# Fitting a minibinder to the charged and aromatic surface of DosC

Aromatic rings favor being covered, while arginines and lysines are costly to pull out of water unless they get a polar partner. This site on the diguanylate cyclase DosC, from Bacillales, puts both kinds of side chain close together, and a binder has to deal with them at once.

The target sequence is: MRWKGRLIAAGIVVLFNIMRYFYYHVYLDVPFDGSFFLLTAVFLAIAYAGGYQYDRADYLSRRDPLTGAYNRRFLIDYVRKLRLSGHPRYGVVLFDLDDFKEINDTYGHEAGDAVLRDFAETLSDFVGNRGIIARWGGDEFLAIFREADDEFKMYAAEEISARMNTLGYAGGRSIGVSFGIAVASSEGEDLESLVDAADHAMYVNKTGRKSQV

The 72-residue minibinder starts as: DEDEEFEENAEELRRLLEELLEATDDNDDNDEYVMAEFDALDYIADGGSEEQFEITRAAFLALIAARRAARQ

All structures and binding effects described here are computed, and none has been measured.

The binder's second helix supplies most of the starting interface, lying across target Y70, F74 and Y78 and the surrounding R2, R62, R63, K81 and R146. Each mutant is made from, and compared with, the best design so far, called the reference. Target residues are labeled as such, and all others belong to the binder.

## 1. D31N and Y33Q

With D31N and Y33Q, predicted binding is reduced. D31 forms salt bridges with target R62 and R63 and a hydrogen bond to target Y70. Asparagine has a similar shape but no charge, and manages only a hydrogen bond to target R63. Position 33 merely grazes the target either way, so the missing charge is the likelier cause.

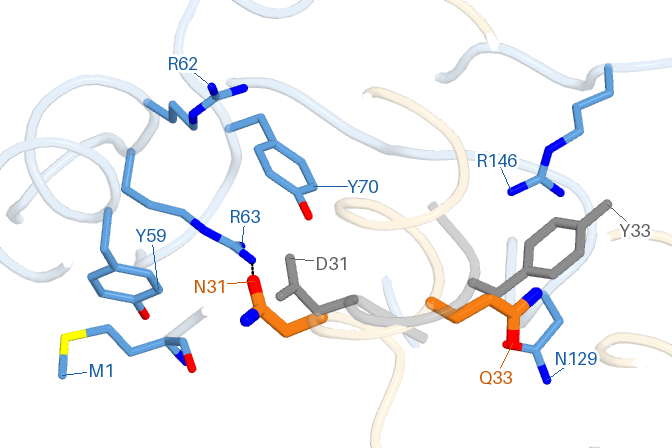
D31N and Y33Q, with old side chains in gray, new ones in orange and target residues, including R62, R63, Y70 and R146, in blue. Here and below, any dashes link polar atoms that lie close in one sampled model; the text counts only contacts that most of the models share.

## 2. D25S and F38Y

The mutant carrying D25S and F38Y scores about level with the reference, which stays. Tyrosine keeps the ring's contacts with target F74, D77, Y78 and K81 and adds a hydrogen bond to that aspartate. In the loop, S25 gains a backbone hydrogen bond to target N129. The loss of D31's bridge to target R62 may offset these gains.

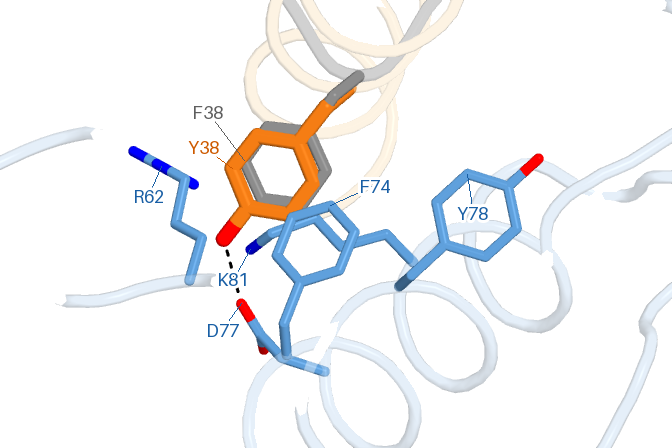
F38Y among target R62, F74, D77, Y78 and K81.

## 3. L21A and D39N

Combining L21A with D39N gives a design that scores below the reference. Alanine no longer reaches target N129 from the first helix, and neutral N39 gives up the salt bridge to target R2. Either loss could be responsible.

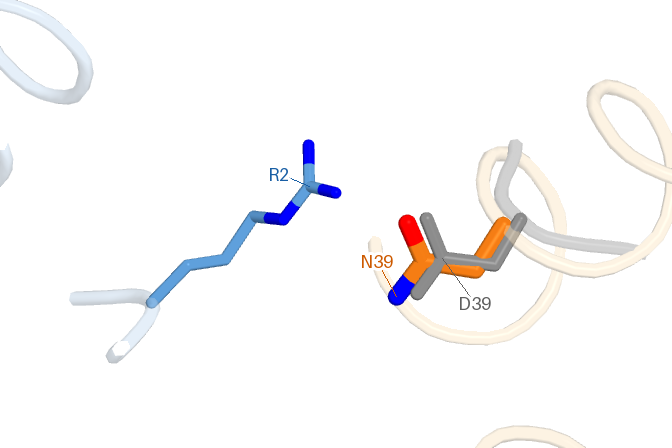
D39N beside target R2.

## 4. M35F, E37I and D46A

Together, M35F, E37I and D46A are expected to reduce affinity sharply. The mutant cannot be placed reliably on the target, so only the old contacts offer clues. E37 pairs with target R146 and hydrogen-bonds to target Y78, while D46 pairs with target K81, and nonpolar replacements can do none of this. A rigid ring may also fit poorly where flexible M35 lies against target R2, R62 and F74.

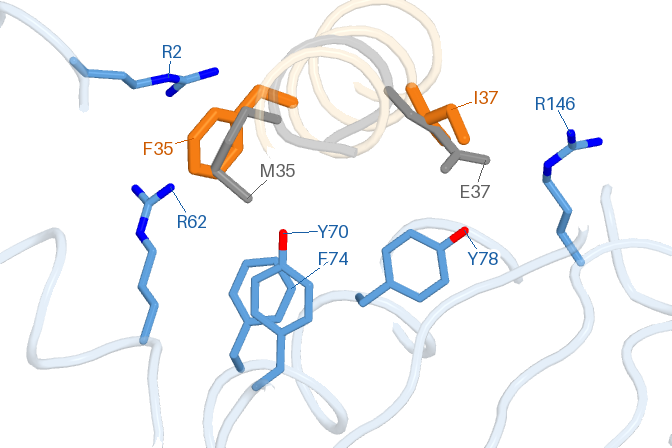
M35F and E37I with target R2, R62, F74, Y78 and R146.

## 5. R14N, T24Y and A45Y

The R14N, T24Y and A45Y mutant is far inferior by the score. Positions 14 and 24 lose faint contacts with target S85 and N129, and Y45 rests on target L84 just as alanine does. Nearby, L41 parts from target Y78 and D46 from target K81, suggesting that bulk at 45 may disturb this end of the helix.

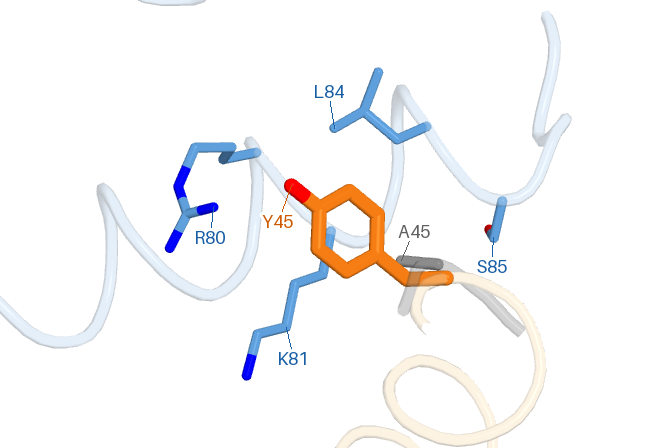
A45Y near target R80, K81, L84 and S85.

## 6. L21V and I44L

Predicted binding drops with L21V and I44L. Leucine at 44 still meets target S85, but the shorter valine at 21 loses target N129, as alanine does in mutant 3. That shared loss points toward position 21, although neither mutant isolates it.

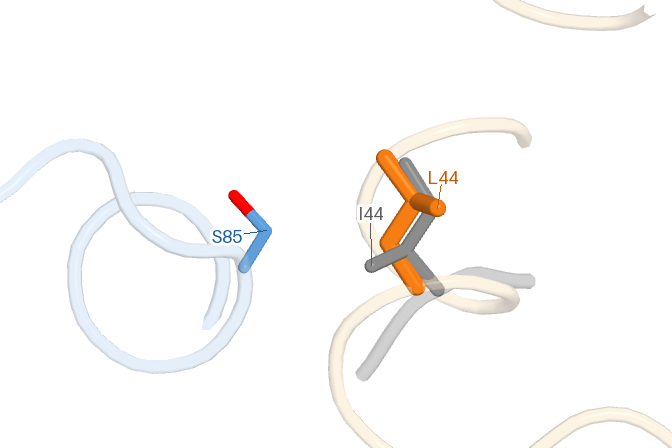
I44L beside target S85.

## 7. E37D, F38L and A45R

With E37D, F38L and A45R, the design scores far below the reference. Aspartate, one carbon shorter than glutamate, keeps the hydrogen bond to target Y78 but loses the salt bridge to target R146. Leucine at 38 no longer touches target D77. R45 stays on target L84, while L41 and D46 lose the same contacts as in mutant 5. Shorter reach, a missing ring and bulk at 45 may all contribute.

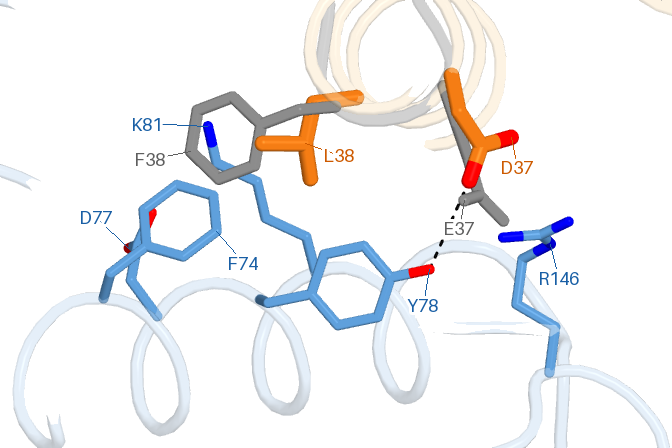
F38L and E37D with target F74, D77, Y78, K81 and R146.

## 8. D31F, L41M and D42L

Introducing D31F, L41M and D42L greatly reduces predicted binding, and no trustworthy complex emerges. In the reference, D31 pairs with target R62 and R63, D42 pairs with target K81, and L41 nestles against target Y78, K81 and L82. Offering hydrophobic groups to those positive charges is a plausible problem, but the methionine's part cannot be separated.

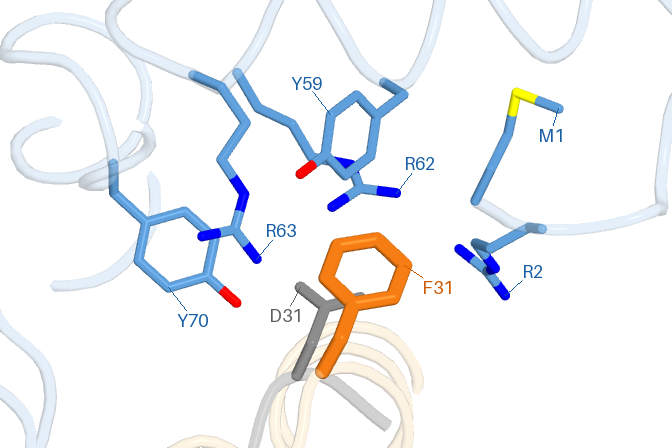
D31F, laid onto the reference pose, near target Y59, R62, R63 and Y70.

## 9. T24S and F38Y

T24S with F38Y leaves predicted binding essentially unchanged, and neither is kept. Serine drops a glancing contact with target N129. Y38 again hydrogen-bonds to target D77, and D31 again loses target R62. A new hydrogen bond need not be a net gain, since both partners must give up bonds to water.

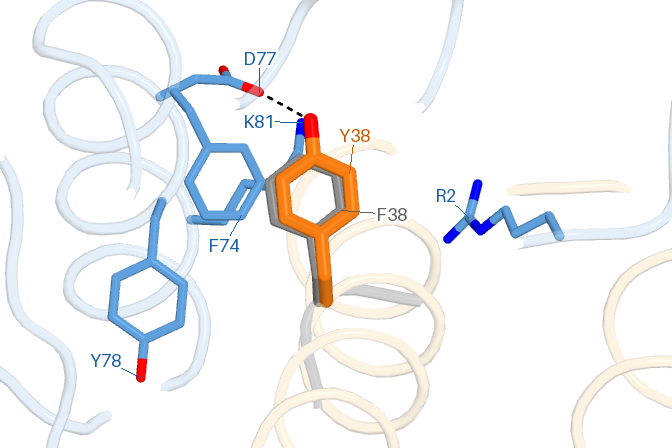
F38Y with target R2, F74, D77, Y78 and K81.

## 10. D39E and L41F

By the score, D39E plus L41F roughly ties with the reference and does not replace it. The longer acid preserves the salt bridge to target R2. Phenylalanine retains leucine's contacts with target Y78, K81 and L82 and extends to target S85 and H87, so there seems to be room for a ring, without evident benefit.

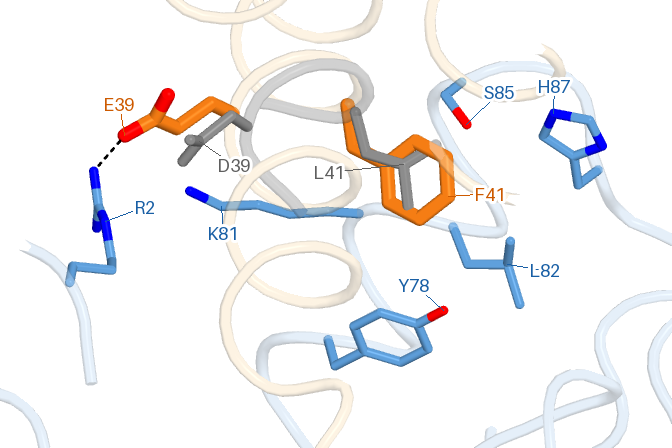
L41F and D39E with target R2, Y78, K81, L82, S85 and H87.

## 11. D26G, F38Y and D42E

D26G, F38Y and D42E are expected to leave affinity about the same, so the reference stands. Glycine removes a marginal contact with target N129, and Y38 bonds to target D77 as before. E42 lies against target K81 without the original salt bridge, a hint that this charge pair is dispensable.

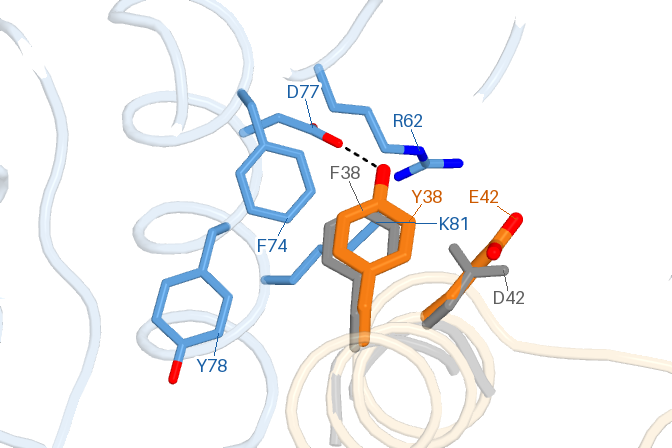
F38Y and D42E near target F74, D77, Y78 and K81.

## 12. L41Y and D42W

The pairing of L41Y and D42W scores far below the reference, with no dependable binding geometry. Both original residues touch target K81. Since phenylalanine is tolerated at 41, a ring alone is unlikely to be the trouble. Burial of the tyrosine hydroxyl and crowding by tryptophan are better candidates.

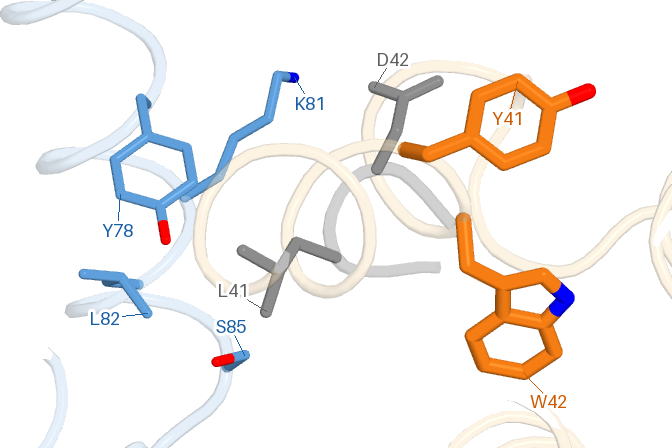
L41Y and D42W, laid onto the reference pose, with target Y78, K81, L82 and S85.

## 13. D31E, F38Y and D42S

With D31E, F38Y and D42S, predicted binding is improved, and this mutant becomes the reference. E31 keeps the bridges to target R62 and R63. It gives up the bond to target Y70, but reaches target Y59 and hydrogen-bonds to the backbone of target M1. Y38 bonds to target D77, S42 touches target K81 without a charge pair, and D46 adds a bridge to target R80.

Earlier mutants containing F38Y only tie, so the longer acid, the smaller residue at 42 or the combination probably makes the difference.

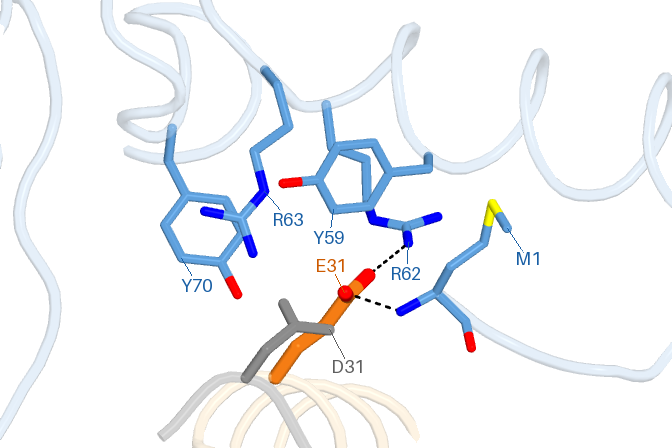
D31E among target M1, Y59, R62, R63 and Y70.

## 14. N30H and A36V

Adding N30H and A36V produces a mutant that scores above the new reference, and both are carried forward. N30 only brushes a target loop, whereas histidine settles against target G128 and N129 and hydrogen-bonds to the latter. Its polar ring likely explains the gain, which comes despite E31 losing its bridge to target R62. Position 36 makes no lasting target contact, though valine could act indirectly.

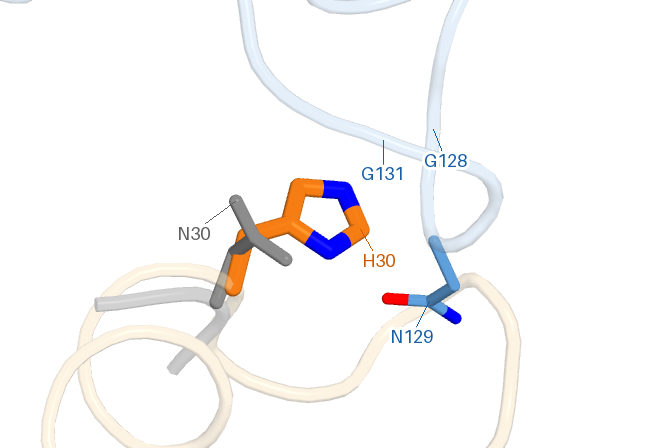
N30H beside target G128, N129 and G131.

## 15. A23V and A59E

A23V and A59E make the design far inferior by the score, and its placement on the target becomes uncertain. Neither alanine has a stable target contact, so the interface does not explain this. The substitutions, in the first and third helices, may disturb the binder's own fold.

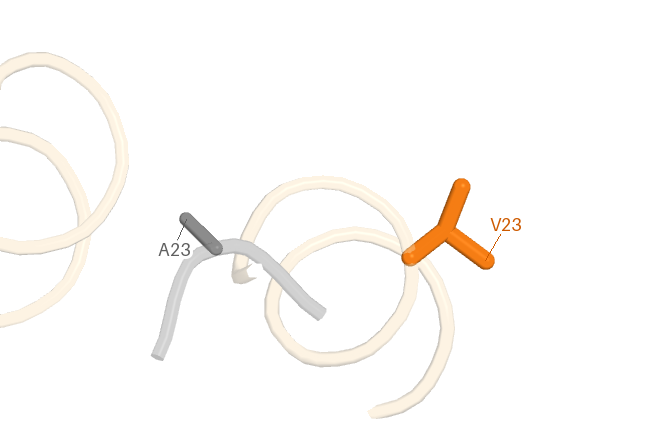
A23V, laid onto the reference pose, with no target residue close enough to draw.

## 16. T24S, D25S and A59E

Predicted binding falls steeply with T24S, D25S and A59E. The binder shifts, and position 25 loses its backbone hydrogen bond to target N129, while H30 leaves target G128 and Y33 leaves target R146. Both serines appear in earlier ties, albeit on the starting design. Suspicion therefore falls on A59E, which is shared with mutant 15, even though it does not engage the target.

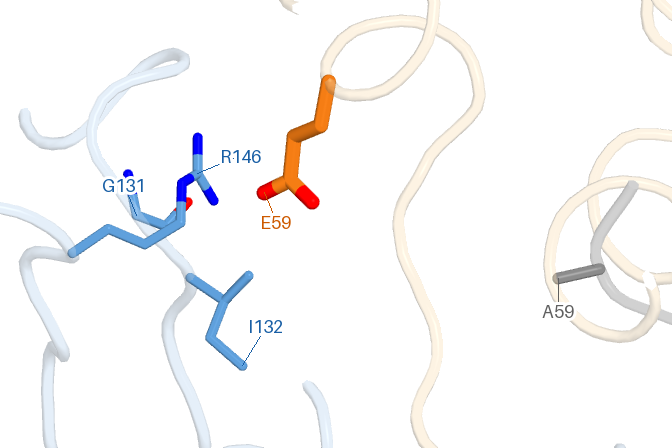
A59E, with the old binder laid onto the new pose, alongside target G131, I132 and R146.

## 17. D25Y, E31N and V34W

The combination of D25Y, E31N and V34W scores far below the reference. V34 fits against target Y70, F74 and I132. Tryptophan keeps the isoleucine but trades the aromatics for target N129, R130, G131 and R146, as if too large for the original space. N31 retains only a hydrogen bond to target R63, echoing mutant 1. Y25 preserves the backbone bond to target N129 and seems less to blame.

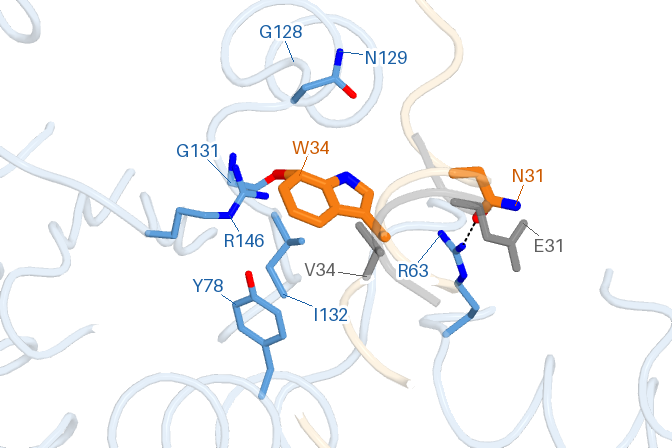
V34W and E31N with target R63, N129, G131, I132 and R146.

## 18. D26N, V34E and Y38F

D26N, V34E and Y38F are expected to reduce affinity. E34 hydrogen-bonds to target Y70 but loses target F74, and its charge probably suits this nonpolar patch poorly. Removing the hydroxyl at 38 erases hydrogen bonds to target D77 and K81, which may add to the cost. Position 26 skims target N129 in both forms.

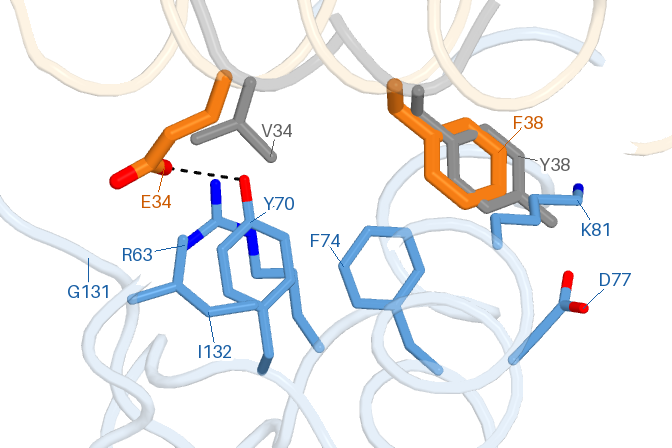
Y38F and V34E with target Y70, F74, D77, K81 and I132.

## What this target wants

The best design is mutant 14, which carries N30H, D31E, A36V, F38Y and D42S. It scores far above the start and has a confidently predicted interface.

Its sequence is: DEDEEFEENAEELRRLLEELLEATDDNDDHEEYVMVEYDALSYIADGGSEEQFEITRAAFLALIAARRAARQ

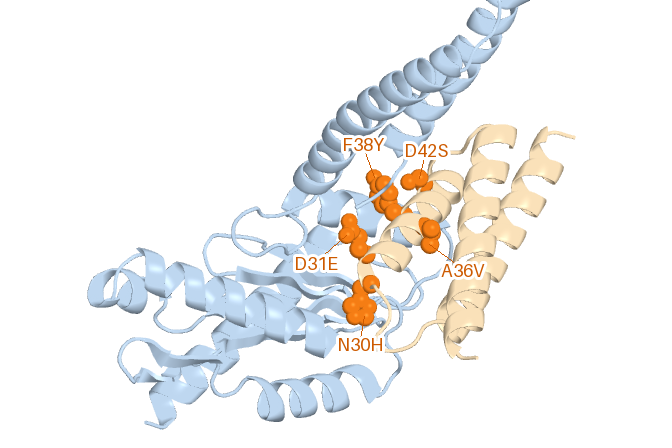
The whole final complex, with the target in pale blue, the binder in pale orange and side chains that differ from the start as orange spheres.

The predictions favor a helix with a fitted, mostly nonpolar center. Compact V34 and flexible M35 cover target Y70 and F74, while an aromatic ring at 38 and leucine or phenylalanine at 41 meet target Y78 and K81. I44 and small A45 continue the contact to target S85 and L84.

Around that center, they favor acids that reach the target's positive charges: E31 for target R63, E37 for target R146, either acid at 39 for target R2, and D46 for target R80 and K81. Histidine at 30 suits the target loop at N129, and serine suffices at 42.

Because the substitutions come in groups, individual blame remains an inference. Still, the predictions argue against neutralizing 31, 37, 39 or 46, shortening 21 or 37, and putting bulk or charge at 34. They also disfavor large hydrophobic groups at 42, large side chains at 45, and glutamate in place of alanine at 59, even though that position makes no steady contact with DosC.